# Fitting a nanobody to a barstar domain protein

The target was a barstar (barnase inhibitor) domain-containing protein from a Flavobacteriales bacterium: MDSITVMLDGTDVPNLRLFFKEIVKELQFPRYTNNIQTFEEQINDLSWLNGDKVRISISNAKNFLIEEDQQIRKTILGILLAAMENDQASSPILVIVSKD

The starting binder was a 116-residue nanobody: QVQLVESGGGLVQPGGRLRLSCAASGFTGPIKLMQWYRQSPGTERELVAAITMKRGKTDYGDSVKGRFTISRDNAKTTVYLEMNSLKPEDTATYYCSALDADGAYWGRGTQVTVSS

Residues are numbered sequentially along each chain, without an antibody numbering scheme. All structures were computer models, and the effects on binding were predicted from them rather than measured.

The site spanned a target helix carrying K74, L81, M84 and E85, the loop after it with D87, and a hydrophobic strand from L94 to V97. In the starting model, the binder's CDR1 and CDR3 rested on the helix and strand, supported by framework residues. CDR2 met the acidic E85 and D87 and also reached the target's basic K53 and R55.

## CDR2 and the end of the target helix

When Q35→R/R55→Y was introduced into the starting design, predicted binding declined sharply. Binder Q35 had rested against target I96, while binder R55 had hydrogen-bonded to target E85 and formed a salt bridge with D87. The variant could not be placed reliably on the target. Putting a charge against the strand and removing one beside the acidic loop are both plausible causes. The starting design remained the baseline.

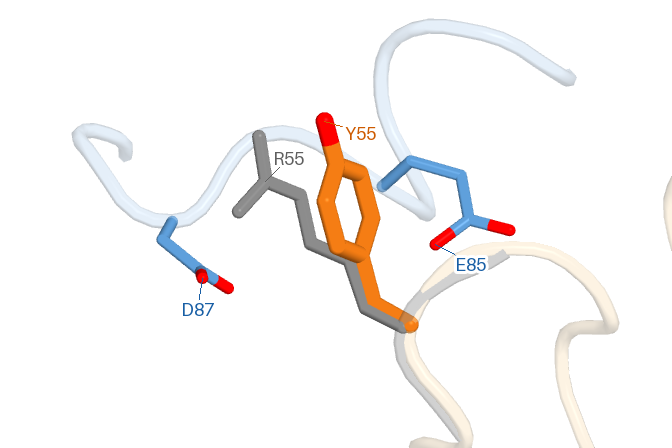
Binder R55→Y near target E85 and D87, with the variant laid onto the earlier pose, the old side chain in gray, the new one in orange and target residues in blue. These views use one predicted model apiece and draw its polar contacts as dashes; some don't hold up in repeat predictions, and the text doesn't count them.

With K54→I/K57→L, the binder was expected to engage the target better. Binder I54 kept a backbone hydrogen bond to target E85 and added packing against it. Position 57 traded a hydrogen bond to target M84 and a salt bridge with D87 for contact with P92, suggesting that nonpolar packing could outweigh polar links here. This variant became the baseline.

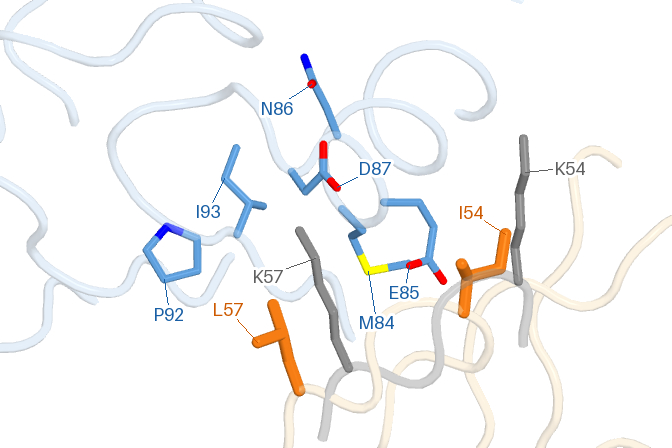
Binder K54→I and K57→L beside target M84, E85, D87 and P92.

Next came M53→F/T58→S, which diminished predicted binding. Binder residue 53 only grazed target E85 before and after, and residue 58 kept its backbone hydrogen bond to target K53. Farther away, binder R45 lost contacts with target K99 and D100, but the local contacts did not explain the decline. Neither edit was kept.

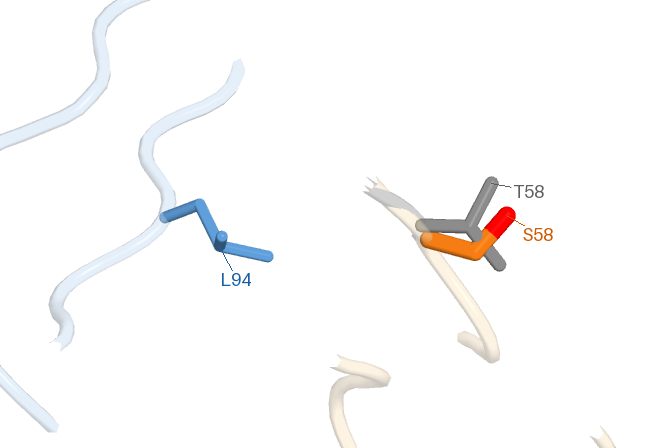
Binder T58→S near target L94.

The reversion I54→K was favorable for modelled binding and was carried forward. The lysine still lay against target E85, though without the backbone hydrogen bond, and its charge may have suited the acidic surroundings. The new baseline differed from the start only by K57→L, which isolated that leucine as a predicted gain.

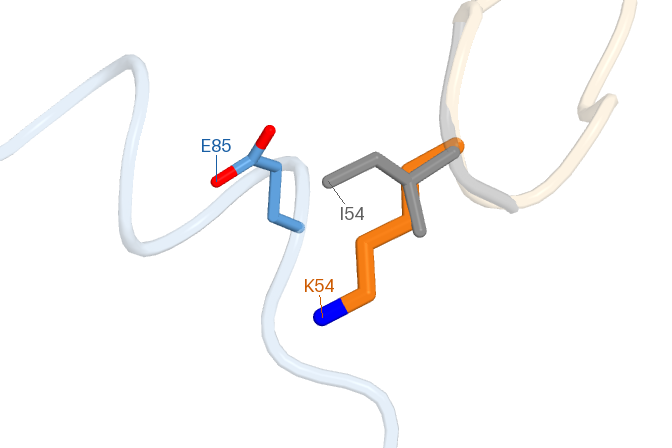
Binder I54→K next to target E85.

## CDR1 and CDR2 across the helix and strand

When L33→K entered the baseline, computed binding fell steeply. Binder L33 had leaned on target M84, and the lysine variant had no dependable binding pose. A charge probably fitted poorly so close to that methionine and the hydrophobic strand, where it would have to shed water with little in return. The edit was dropped.

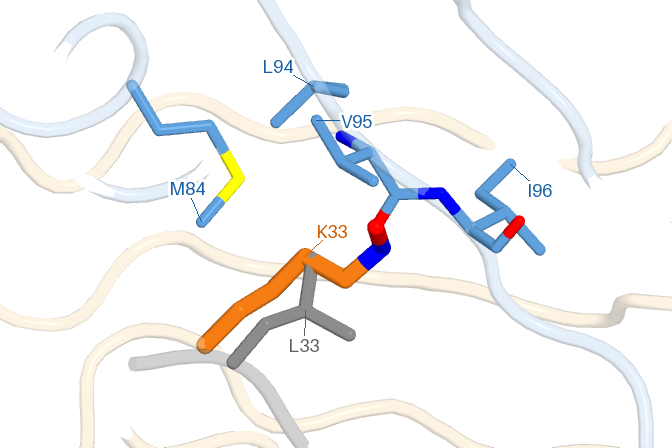
Binder L33→K among target M84, L94, V95 and I96.

With R55→K/D59→N, engagement was expected to be badly impaired. Binder R55 had touched target E85 and D87 and hydrogen-bonded to the N86 backbone, while binder D59 had formed salt bridges with the target's K53 and R55. Asparagine cannot make such bridges, but with two edits and no trustworthy pose, the cause stayed open. The baseline was unchanged.

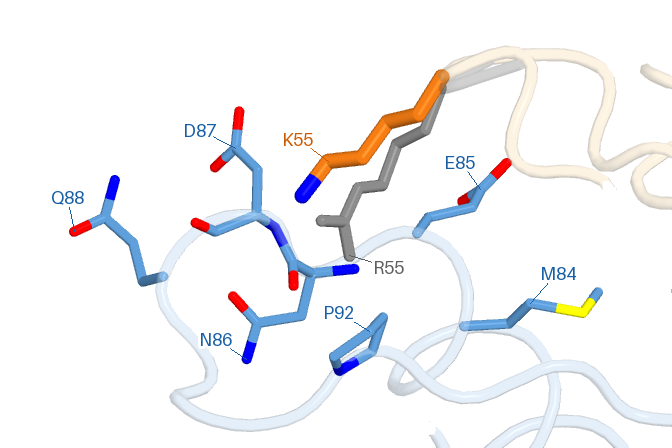
Binder R55→K, overlaid on the earlier pose, near target M84 through Q88 and P92.

The next variant carried K32→Y/R55→K, and predicted binding was enhanced. Binder Y32 gave up the lysine's salt bridge with target E85 but still lay against L81 and E85, a surface that may suit a broad aromatic ring. Binder K55 hydrogen-bonded to the target backbone at M84 and N86, and binder L33 and L57 both gained contact with target L94. The pair joined the baseline, with neither edit separately credited. Evidently R55→K was acceptable in at least this setting.

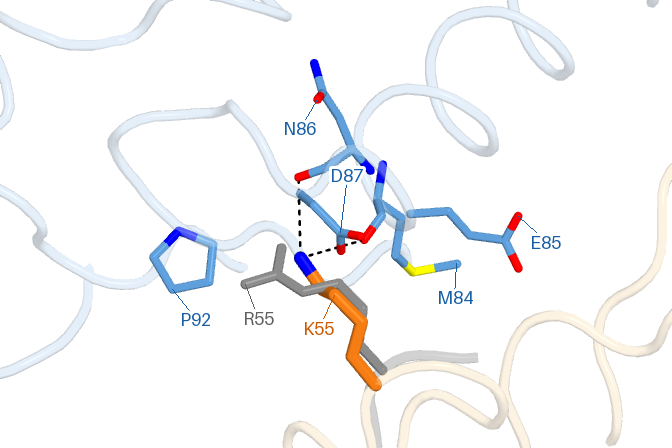
Binder R55→K beside target M84, E85, N86 and D87.

Y32→R/G103→A was strongly unfavorable for modelled binding and was discarded. It removed the binder's ring from target L81 and E85 and added a methyl group to a CDR3 glycine that had only brushed target L77. No convincing pose emerged. Lost aromatic packing could be responsible, as could the loss of a backbone shape that glycine adopts more easily than alanine.

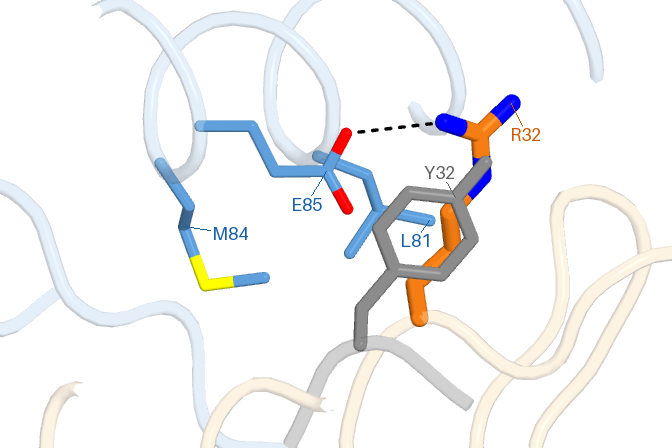
Binder Y32→R near target L81, M84 and E85.

When L57→I was introduced alone, predicted binding improved, and the edit was kept. Binder I57 stayed against target P92 and L94 while losing contact with target K53. Nearby, binder Y32 reached target M84, and binder K54 formed a salt bridge with target D87. Isoleucine is the same size as leucine but branches closer to the backbone, so the gain probably came from shape and small adjustments among its neighbors.

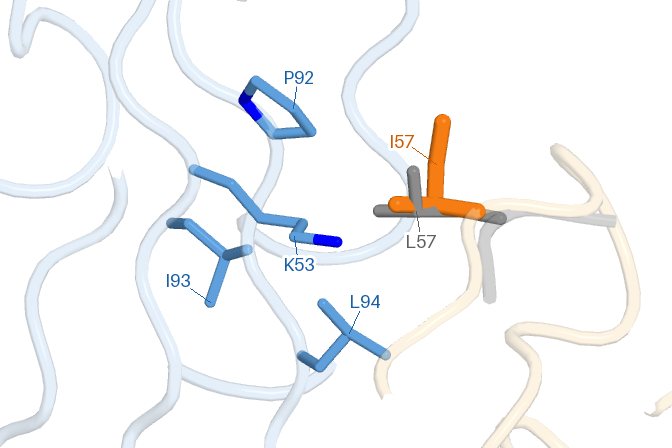
Binder L57→I beside target K53, P92, I93 and L94.

## CDR3 on the helix, CDR2 beside the strand

With A101→P, the binder was expected to engage the target far less well. Binder A101 had hardly reached target L77 and L81, whereas proline pressed against K74, G78 and L81. However, binder Y32 came away from target M84 and E85, and binder L33 from target I96. The rigid ring may have won local contact at the expense of the wider fit. Alanine stayed in the baseline.

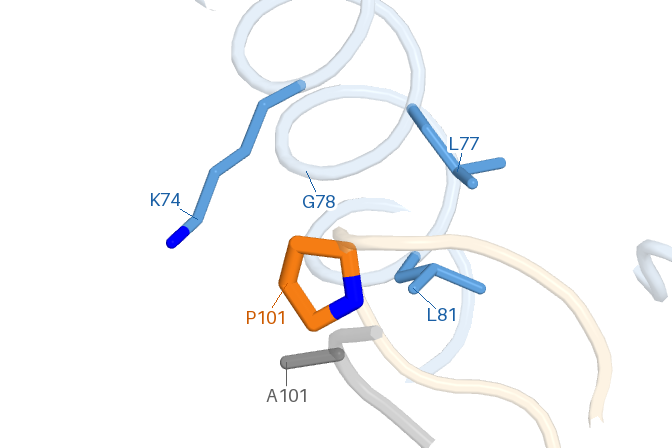
Binder A101→P against target K74, L77, G78 and L81.

I57→K/A101→P/D102→S was examined next, and it greatly diminished computed binding. Binder K57 recovered its original polar links to target M84 and D87 but gave up the packing on P92 and L94. In CDR3, P101 met target G78 and L81, and the S102 backbone hydrogen-bonded to target R73. Binder Y32 again lost target M84 and E85. The result agreed with the earlier comparisons at positions 57 and 101, leaving the serine's role unknown. None of these edits was retained.

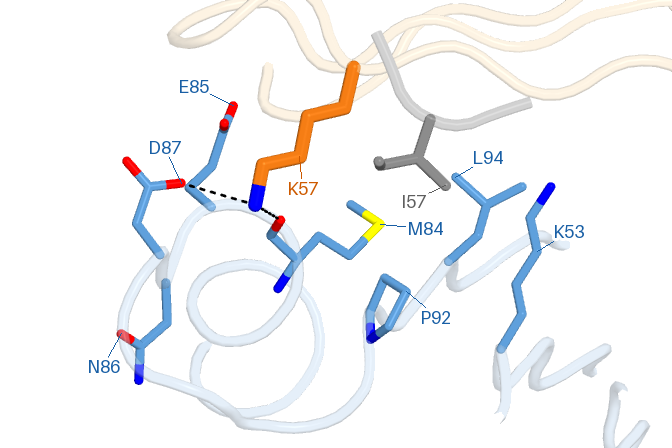
Binder I57→K near target M84, D87, P92 and L94.

I57→V was roughly neutral for predicted binding, so the baseline kept isoleucine. Binder V57 still reached target P92 and L94 and also touched target K53. Valine is one carbon smaller but branches in the same place, suggesting that a branched, nonpolar shape mattered more here than length.

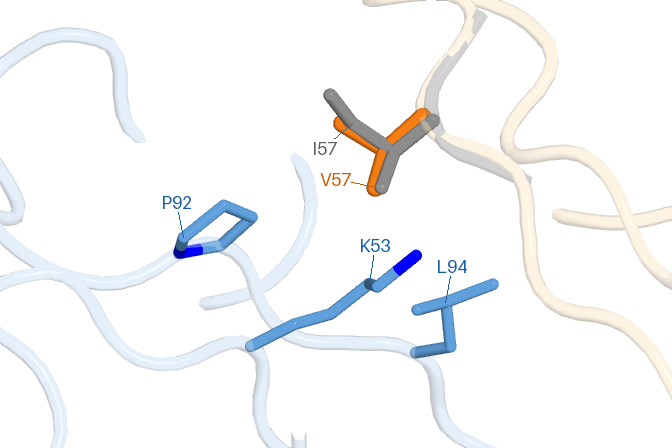
Binder I57→V beside target K53, P92 and L94.

When L99→V was made in CDR3, modelled binding dropped sharply. Binder L99 had spanned the target's helix and strand, touching L81, V95 and V97. Valine no longer reached V95, and binder Y32 and L33 lost contacts too. Unlike position 57, this spot seemed to need the longer side chain, and leucine was retained.

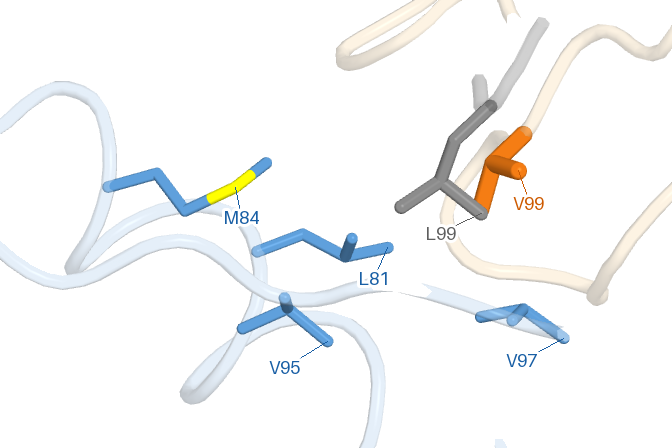
Binder L99→V among target L81, M84, V95 and V97.

With L33→S/D59→N/A101→P, engagement was expected to improve, and the variant became the baseline. Binder S33 surrendered leucine's packing on target M84, L94 and I96. Binder N59 stayed against target L94 without the salt bridges to the target's K53 and R55, and binder P101 settled on target K74 and G78. The whole pose shifted, bringing binder Y32 onto target A82 and giving binder Q35 and T52 hydrogen bonds to the target's V95 backbone and E85, respectively.

Proline had been costly alone, and D59→N had been part of a much poorer variant. Perhaps loosening the old contacts let the nanobody move to a position that accommodated the proline, but the gain can only be assigned to the combination.

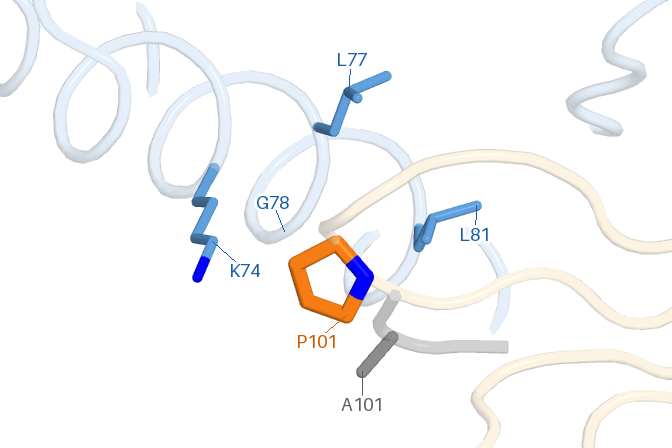
Binder A101→P beside target K74, L77, G78 and L81.

The following variant, L99→K/D100→E/P101→I, severely diminished predicted binding and was set aside. Binder L99 had rested on target L81 and V97, and binder P101 on target K74 and G78, while binder D100 had made little contact. The new pose was uncertain. Lysine in a hydrophobic spot is a likely culprit, although the other edits may have contributed.

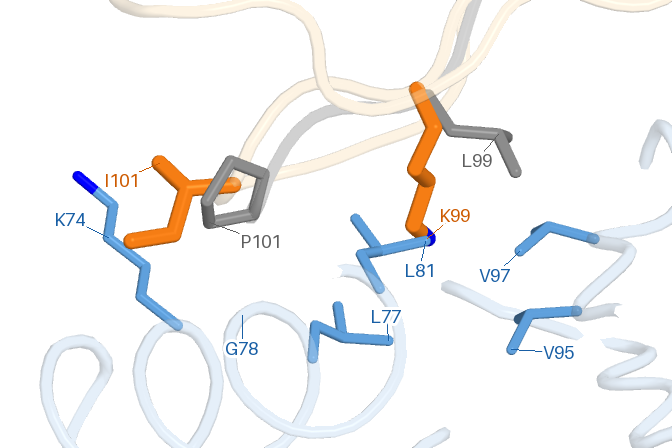
Binder L99→K and P101→I, superimposed on the earlier pose, near target K74, G78, L81, V95 and V97.

D100→L/P101→Q was highly unfavorable for computed binding. Both new side chains merely skimmed target L77 and L81, and the proline's packing on K74 and G78 vanished. The pose moved again, undoing the recently gained contacts of binder Y32, Q35 and T52. Proline may have helped hold that arrangement, though this pair did not isolate it. The baseline stood.

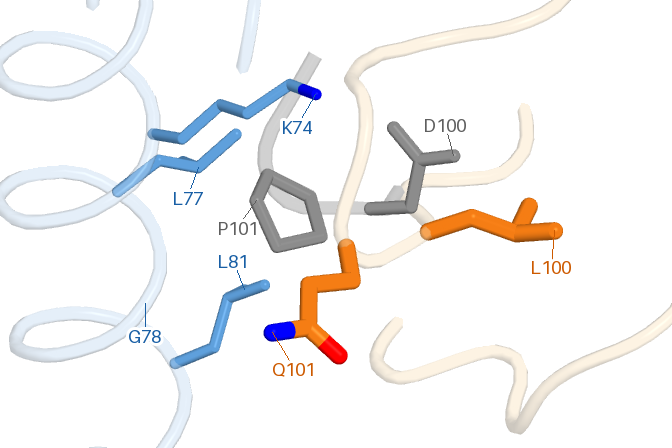
Binder D100→L and P101→Q near target K74, L77, G78 and L81.

When N59→L/G103→M was introduced, predicted binding declined heavily, and both edits were rejected. Binder N59 had lain against target L94, with binder G103 just within reach of target L77. There was no reliable pose to explain the loss. Both variants that replaced G103 fared badly, hinting at a need for glycine, but each carried a second edit.

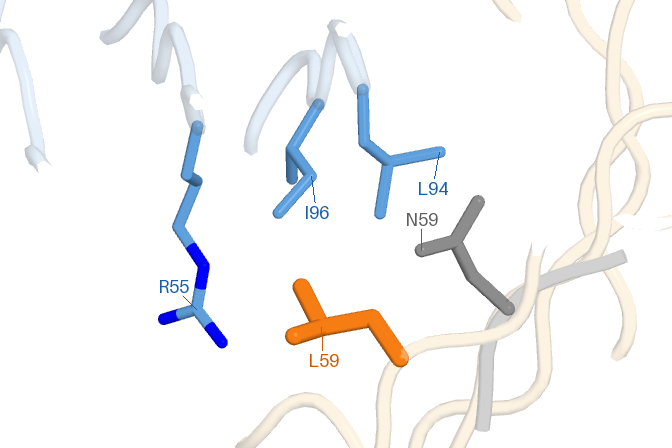
Binder N59→L near the target's R55, L94 and I96.

## The whole interface

The best design was the baseline established by L33→S/D59→N/A101→P: QVQLVESGGGLVQPGGRLRLSCAASGFTGPIYSMQWYRQSPGTERELVAAITMKKGITNYGDSVKGRFTISRDNAKTTVYLEMNSLKPEDTATYYCSALDPDGAYWGRGTQVTVSS

Relative to the start, it carried K32→Y/L33→S/R55→K/K57→I/D59→N/A101→P. Its predicted binding was far better, and its interface was modelled with confidence.

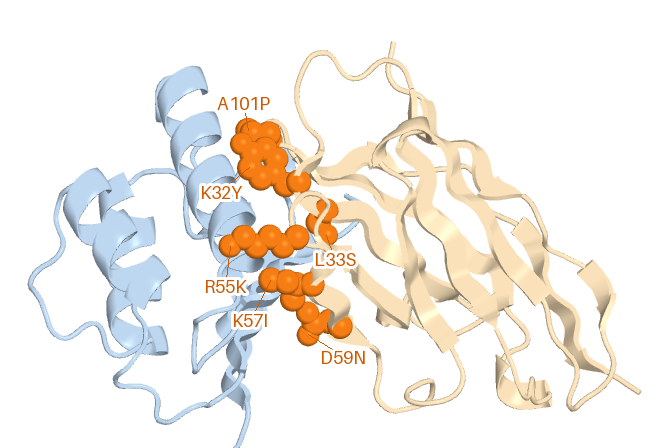
The final complex, with the target in pale blue, the binder in pale orange and side chains that differ from the start as orange spheres.

The predictions favored a binder that covered the target's helix and strand with uncharged side chains. Leucine at binder position 99 linked target L81 and V97, while tyrosine at 32 lay on target L81 and A82. Along the strand and just beyond it, binder Q35 supplied a hydrogen bond, and Y37, A104 and W106 supplied packing.

In CDR2, the models favored lysines at 54 and 55 facing target E85 and D87, with binder T52 and the loop's backbone hydrogen-bonding to E85. Binder position 57 did best with isoleucine or valine. These sat on target P92 and L94 when compared, although I57 lay against target E85 and D87 in the final pose. Proline at binder position 101 was favored only alongside S33 and N59, so those three are best treated as a set.

The predictions argued against lysine at binder positions 33 and 57 and against shortening L99. Less certainly, because the edits came in groups, they also discouraged arginine at 32 or 35, lysine at 99 and replacing G103.